Researcher: How does a small protein grip a site that combines greasy helices, an exposed strand edge and scattered acidic side chains? The target is a Roadblock/LAMTOR2 domain-containing protein from a Candidatus Lokiarchaeota archaeon.

Target sequence: MDSIQIEKLSKELIKLETVLGIIGIVLVNRNGLTITSRVPRTINEKKMGALAATMFEAMETAIEELNEDIINITVEYDEYQLVVMGATNQVILVTLIEYNIDLGITLIEVEETLNIIQDLIRDDKNVD

Starting 67-residue minibinder: MKKKKKIRRYEVDVESDLFIKYLKPGARKLIKISDFDSIEEYVQIVIDFLSKGKVYVNAADDDDDDQ

A model of the two together, with the target as the first chain:
């Protein structure tokens, strides 16, 4: 993944960060390495990304044994939730969301960002 | 007759032996990029992180109706 692509991904995370309820966003590869992120300085982005990647791989493996495709993983805490989605076979989107009155709209914005990320990465990493 | 994809929501028992089995391969891959002393320590930190919440996986059938 080149620096121009990473810059485009970073701009999309900056846009998503403006959405109500978004606390932090990490884009991480399956080896647990952060591609780019928008998190408060109180959050260790590398630790959060690595933990999410470990969890996602475990659950994806389990779900694949059921002949199903994972859509997302959610971890629901008292005041916030972590939403983890696969963008590609190699890239995972991790979003920390504070509960709010418009949580459904927040989640729609996350899904729209996921689609944009998928297109940006697919255009650069074709299956050839 | 058309088939529709069925979406399922699984609640994950993160302390189960089965889930721990699925965590270990990823933990072995990722341990060197983290500040943890062992695979077992890392796995326990993942479990502790997740067990404070309710964990759900949403999934869809790998449906074969168009394949």
């Amino acid at each position: 993944m080149d620096s121009i692509q990473i810059e485009k991904l970073s701009k999309e995370l900056i846009k998503l960060e403006t959405v109500l309820g978004i606390i932090g966003i990490v884009l991480v590869n399956r080896n647990g390495l952060t591609i780019t992120s928008r998190v408060p300085r109180t959050i260790n982005e590398k630790k959060m990304g690595a933990l999410a990647a470990t969890m996602f791989e475990a659950m994806e493996t389990a779900i694949e044994e059921l002949n199903e495709d994972i859509i997302n993983i959610t971890v629901e805490y008292d005041e916030y939730q972590l939403v983890v989605m696969g963008a590609t076979n190699q890239v995972i989107l991790v979003t920390l969301i504070e509960y709010n009155i418009d949580l459904g709209i927040t989640l729609i914005e996350v899904e729209e960002t996921l689609n944009i990320i998928q297109d940006l990465i697919r255009d650069d990493k074709n299956v050839d | 007759m058309k088939k529709k994809k069925k979406i399922r929501r699984y609640e994950v028992d993160v302390e189960s032996d089965l889930f721990i089995k699925y965590l270990k391969p990823g933990a072995r891959k990722l341990i060197k990029i983290s500040d943890f002393d062992s695979i077992e320590e890392y796995v326990q930190i993942v479990i502790d992180f997740l067990s404070k919440g309710k964990v759900y996986v949403n999934a869809a059938d790998d449906d074969d109706d168009d394949q």

Modeller: All structures and outcomes here are computed, not measured, with each effect inferred by comparing modelled interfaces. Each variant is judged against the parent, the best design so far, and its swaps carry forward only if it improves on that.

Researcher: What about proline in place of Leu30 and arginine in place of Lys54? Leu30 touches target Asn31, Gly32 and Thr54, while Lys54 pairs backbones with target Glu76.

Modeller: Computed binding is essentially unchanged. Pro30 only grazes target Asn31, so leucine's contacts seem dispensable. Arg54 keeps the pairing, which needs no particular side chain.

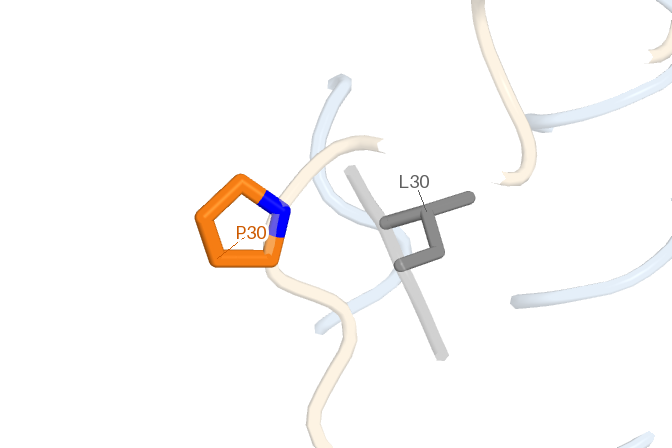
Proline in place of Leu30, with the old binder overlaid on the new pose, old side chain gray and new orange; target residues, blue in close-ups, are too distant to appear. Throughout, dashed lines are the polar contacts of just the one model drawn; only those that persist from model to model count as bonds in the text.

Researcher: And leucine in place of Tyr22, with proline in place of Gly26, both in the first helix? Tyr22 lies against target Ala58, Thr61, Ala62 and Glu65, hydrogen-bonding to the last. Gly26 scarcely reaches the target.

Modeller: The pair is computed to be favorable and becomes the parent. Leu22 keeps target Ala58 and Thr61, while Pro26 settles against target Thr54, Glu57 and Ala58. Its ring plausibly fills space that glycine leaves empty, though either swap could be responsible.

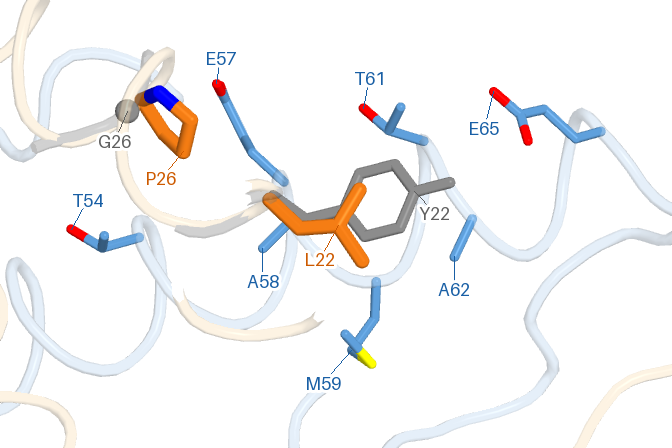
Leucine in place of Tyr22 and proline in place of Gly26, with target Thr54, Glu57, Ala58, Thr61 and Glu65.

Researcher: Asparagine in place of Ile33 and tryptophan in place of Val46? Ile33 brushes target Asn31; Val46, in the second helix, meets target Leu51 and Thr54.

Modeller: This is a poorer predicted binder. Asn33 hydrogen-bonds to target Asn31's backbone, and Trp46 touches target Ala50 and Leu51 but loses Thr54. Binder Phe49 leaves target Leu82, so the bulky indole may disturb neighboring packing.

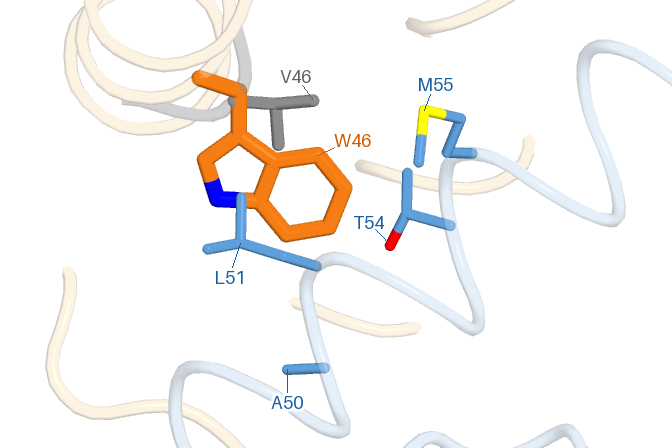
Tryptophan in place of Val46, with target Ala50, Leu51, Thr54 and Met55.

Researcher: Take arginine in place of Leu22, which contacts target Ala58 and Thr61, and tryptophan in place of Phe49, which contacts target Leu51, Leu82 and Tyr77's backbone.

Modeller: Computed binding goes down sharply. Arg22 forms a salt bridge with target Glu65 and Trp49 adds target Ala52, but binder Leu23 and Pro26 lose contacts. Either larger side chain might unseat the first helix.

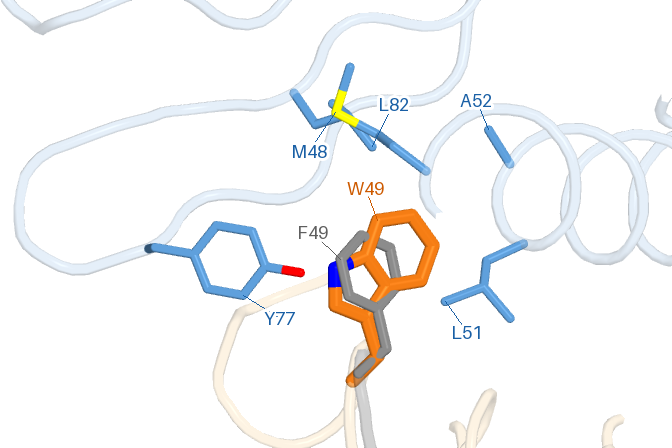
Tryptophan in place of Phe49, with target Leu51, Ala52, Tyr77 and Leu82.

Researcher: How about tyrosine in place of Lys52, which rests on target Tyr77, and phenylalanine in place of Ala59, a strand residue against target Ile63 and Glu68?

Modeller: They are predicted to weaken binding greatly. Tyr52 keeps its neighbor and Phe59 adds target Ile70, but binder Tyr10 loses target Ile63, Leu66 and its hydrogen bond to Glu68. The phenyl ring probably crowds Tyr10 out.

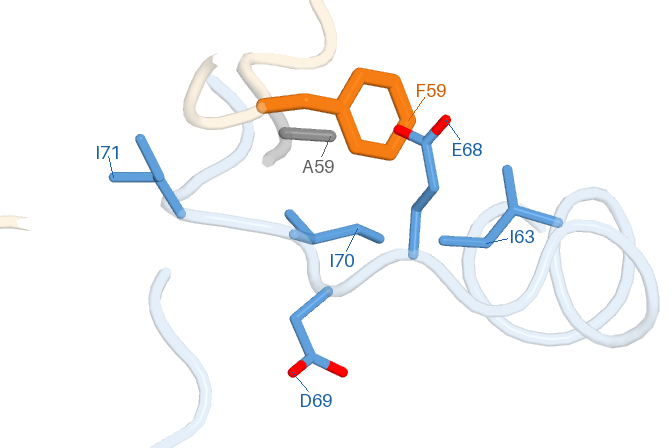
Phenylalanine in place of Ala59, with target Ile63, Glu68 and Ile70.

Researcher: Asparagine in place of Lys29 and proline in place of Val46? Lys29 bonds to target Arg30's backbone and forms a salt bridge with target Glu57; Val46 meets target Leu51 and Thr54.

Modeller: That is computed to be strongly unfavorable. Short, neutral Asn29 makes neither bond, and Pro46 retains only target Leu51. Lacking a backbone NH, proline may also distort the second helix, so both swaps are suspect.

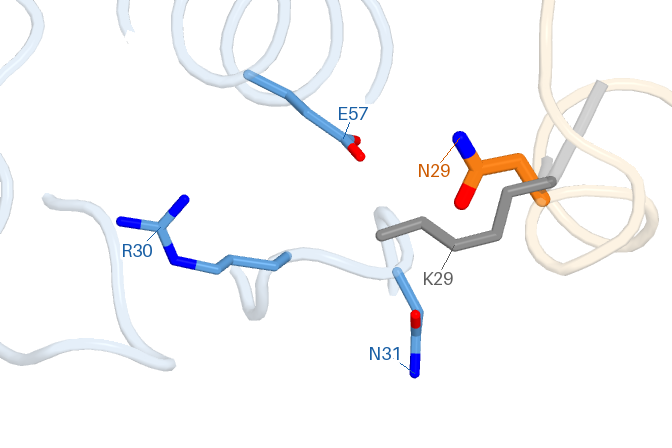
Asparagine in place of Lys29, with target Arg30, Asn31 and Glu57.

Researcher: Consider isoleucine in place of Leu30, now touching target Asn31 and Gly32, and phenylalanine in place of Tyr56, which pairs backbones with target Thr74 and leans on target Glu76.

Modeller: Computed binding goes up, making this the parent. Ile30 adds target Ala53 and Thr54, while Phe56 keeps tyrosine's contacts without the hydroxyl. Isoleucine's branching may fit better between target loop and helix, but neither swap is isolated.

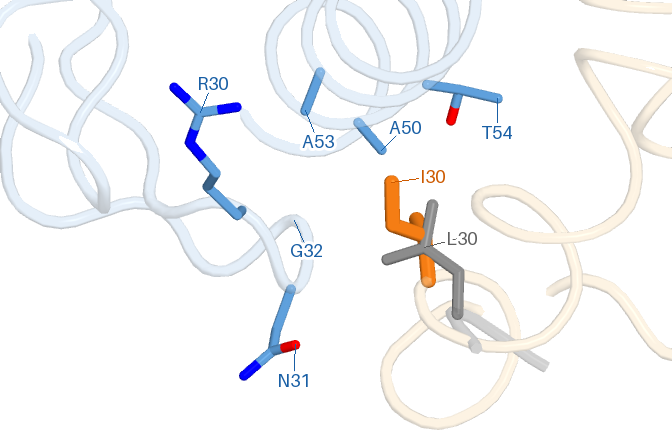
Isoleucine in place of Leu30, with target Asn31, Gly32, Ala53 and Thr54.

Researcher: What of lysine in place of both Ile7 and Asp62, in binder loops? Ile7 touches target Ile71. Asp62 pairs backbones with target Asn67 and sits near the like-charged target Asp69.

Modeller: The result is a much poorer predicted binder, although Lys62 forms salt bridges with target Glu64 and Asp69. Lys7 still reaches target Ile71, but a charged residue may cover that greasy side chain badly. First-helix contacts also slip.

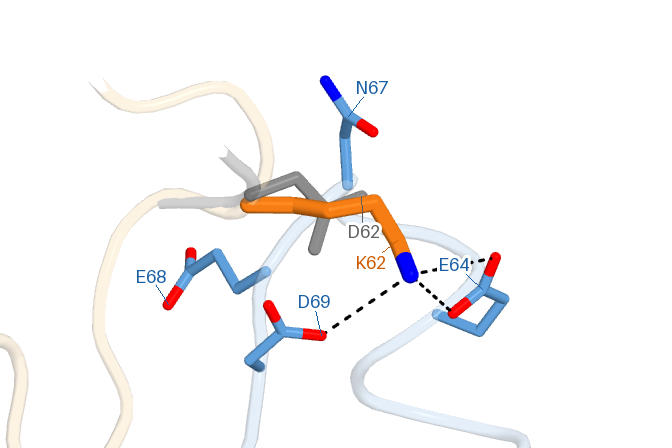
Lysine in place of Asp62, with target Glu64, Asn67, Glu68 and Asp69.

Researcher: Phenylalanine in place of Arg8 and isoleucine in place of Val57? Arg8 has a salt bridge to target Glu68; Val57 nestles among target Met59, Ile63, Ile70 and Ile73.

Modeller: Computed binding drops steeply. Phe8 touches target Glu68 but cannot balance its charge, and Ile57 loses target Ile70 and Ile73. Either loss could matter.

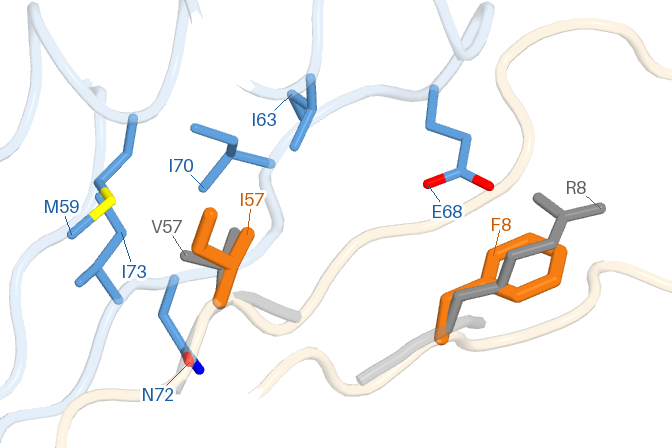
Isoleucine in place of Val57 and phenylalanine in place of Arg8, with target Met59, Ile63, Glu68, Ile70 and Ile73.

Researcher: Suppose tryptophan in place of Gly53, a loop residue skimming target Val75, Glu76 and Tyr77, and methionine in place of Ala60, which pairs backbones with target Asp69 and touches target Ile71.

Modeller: These are predicted to weaken binding. Met60 keeps alanine's contacts and Trp53 presses against the residues glycine skims, but binder Phe49 loses its backbone bond to target Tyr77. The loop may need glycine's flexibility.

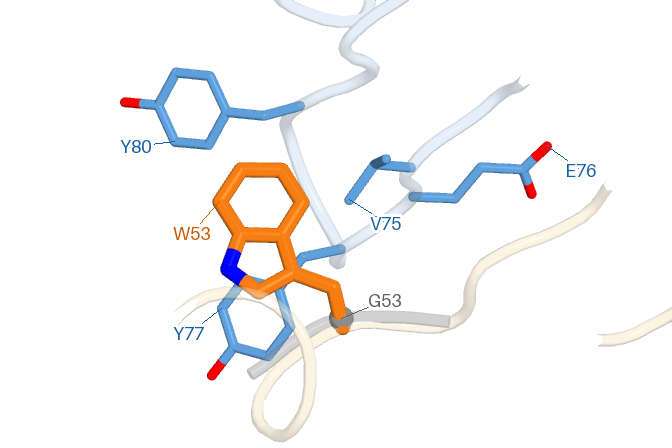
Tryptophan in place of Gly53, with target Val75, Glu76 and Tyr77.

Researcher: And alanine in place of Ser34, which has no lasting target contact, with lysine in place of Asp62, beside target Asn67, Glu68 and Asp69?

Modeller: Computed binding holds about level. Ala34 stays clear, and Lys62's salt bridges to target Glu64 and Asp69 bring no evident gain, perhaps because water competes. Since Lys62 is tolerated here, Lys7 likely explains the earlier decline.

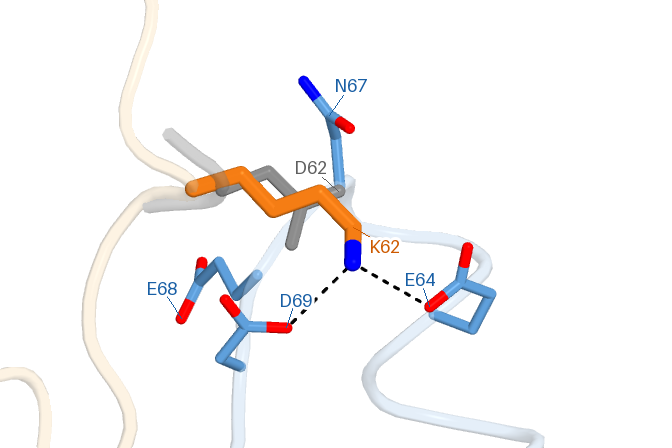
Lysine in place of Asp62, with target Glu64, Asn67, Glu68 and Asp69.

Researcher: Isoleucine in place of both Val57 and Ala60? Val57 sits in the hydrophobic cluster around target Ile63, and Ala60 lies against target Ile71.

Modeller: The pair is computed to be roughly neutral. Ile57 touches target Met59, Ile63 and Ile70, and Ile60 preserves alanine's contacts. This tolerance points back to Phe8, and less firmly Trp53, as the costly swaps in their variants.

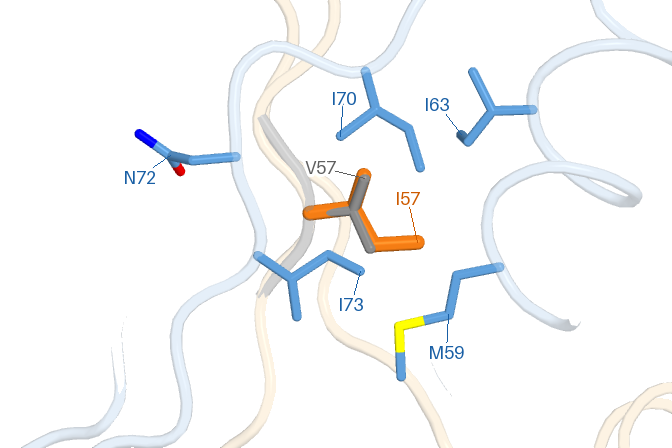
Isoleucine in place of Val57, with target Met59, Ile63, Ile70 and Ile73.

Researcher: What about serine in place of both Leu50 and Asp62? Leu50 covers target Met55 and Val75, while Asp62 adjoins target Asn67, Glu68 and Asp69.

Modeller: This is a far poorer predicted binder. Ser62 gains hydrogen bonds to those neighbors, but Ser50 hardly reaches target Met55 or Val75. Uncovering that hydrophobic patch is the likelier cause.

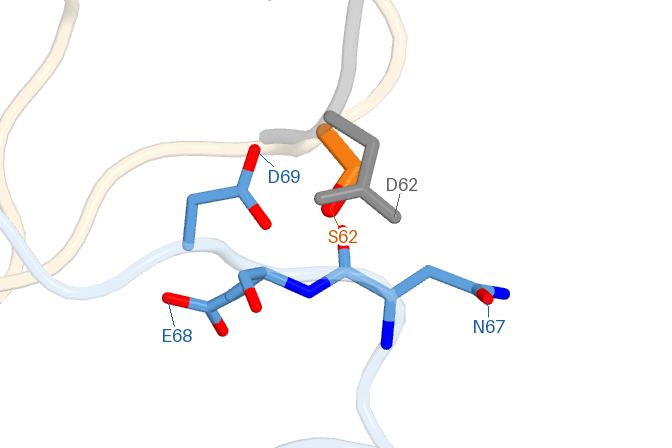
Serine in place of Asp62, with target Asn67, Glu68 and Asp69.

Researcher: Lysine in place of Ile30 and tyrosine in place of Asp61? Ile30 touches target Asn31, Gly32, Ala53 and Thr54; Asp61 sits near the like-charged target Glu68.

Modeller: They are computed to be highly unfavorable. Tyr61 rests on target Glu68, while binder Arg8 loses its packing there. Lys30 merely grazes target Arg30, Asn31 and Glu57. Proline is tolerated at position 30 with little contact, so lysine's charge or tyrosine's bulk may matter more than lost packing.

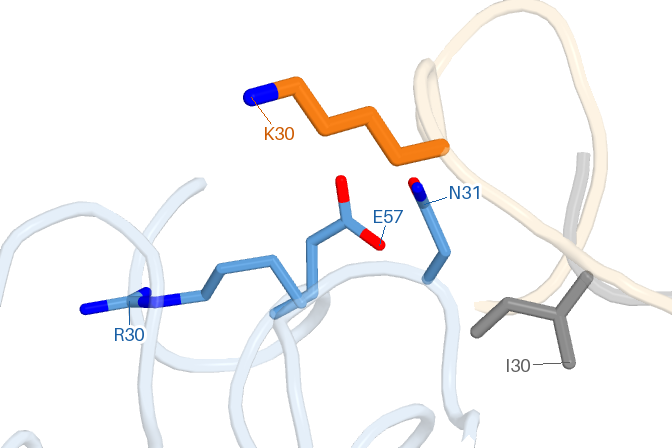
Lysine in place of Ile30, with the old binder overlaid on the new pose, beside target Arg30, Asn31 and Glu57.

Researcher: Take tyrosine in place of Leu22, which meets target Ala58 and Thr61, and lysine in place of Asp62, near target Asp69.

Modeller: Computed binding falls a long way. Lys62 forms its usual salt bridges, and Tyr22 regains target Ala62 and Glu65, but binder Leu23 and Pro26 lose target Thr54. With Lys62 tolerated elsewhere, tyrosine is the likely cause, perhaps levering the helix away as arginine may.

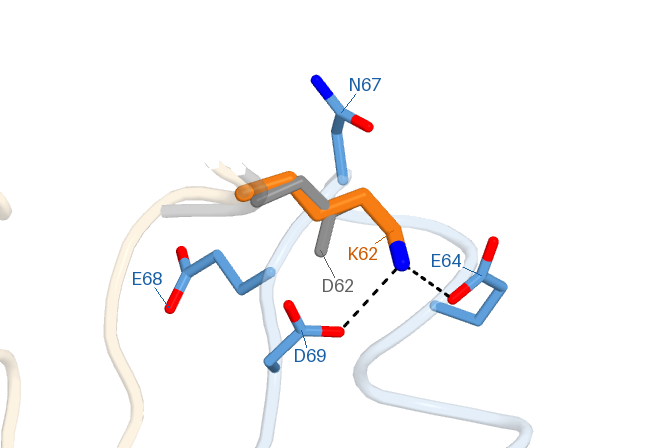
Lysine in place of Asp62, with target Glu64, Asn67, Glu68 and Asp69.

Researcher: And leucine in place of Val55, which touches target Val75, with glycine in place of Ala59, against target Ile63 and Glu68?

Modeller: These are predicted to weaken binding severely. Leu55 shifts to target Ile73, and Gly59 makes only faint contact. Both favor strands less than the residues they replace, so the pairing strand may loosen.

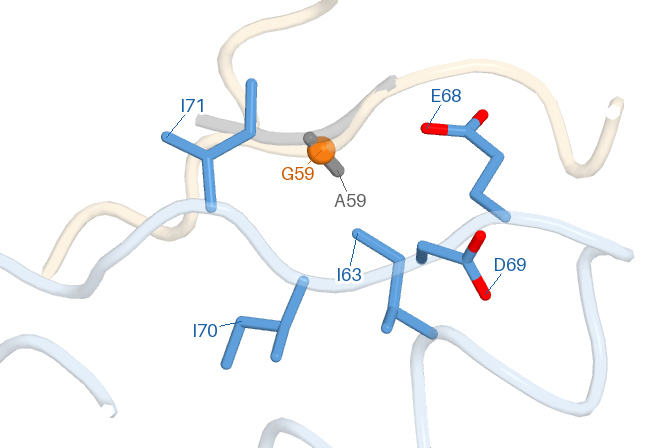
Glycine in place of Ala59, with target Ile63, Glu68, Asp69, Ile70 and Ile71.

Researcher: Which design comes out best?

Modeller: The one carrying Leu22, Pro26, Ile30 and Phe56. It is a far better predicted binder than the start, and its interface is modelled with confidence.

Final sequence: MKKKKKIRRYEVDVESDLFIKLLKPPARKIIKISDFDSIEEYVQIVIDFLSKGKVFVNAADDDDDDQ

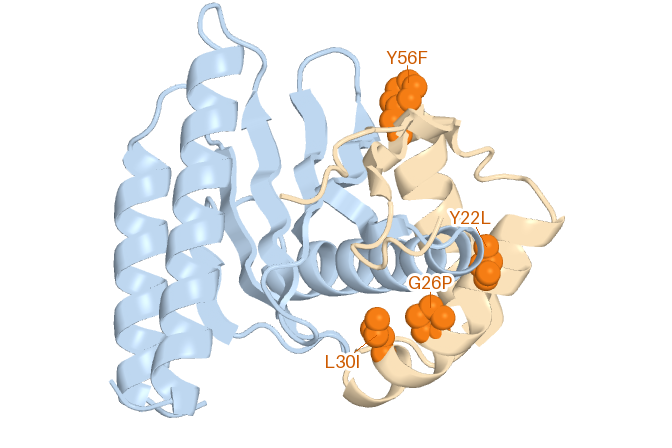
The final complex, target pale blue and binder pale orange, with side chains that differ from the start as orange spheres.

Researcher: So what does this target want?

Modeller: The predictions favor a binder strand pairing with the target's edge from Asn67 to Glu76, with valine at binder position 55, valine or isoleucine at 57, and alanine at 59, leaving room for Tyr10. Against the target's helical face they favor compact nonpolar residues: binder Leu22, Pro26, Ile30 and Val46. Binder Phe49 and Leu50 cover the patch formed by target Leu51, Met55, Val75 and Leu82, and Ile7 covers target Ile71.

They also favor keeping binder Arg8 and Lys29 opposite target Glu68 and Glu57, whereas added salt bridges at binder position 62 earn nothing evident. Because swaps come in pairs, these assignments are inferences, but the predictions argue against bulk at binder positions 22, 46, 53 and 59, polar residues over greasy patches, and new contacts that displace existing ones.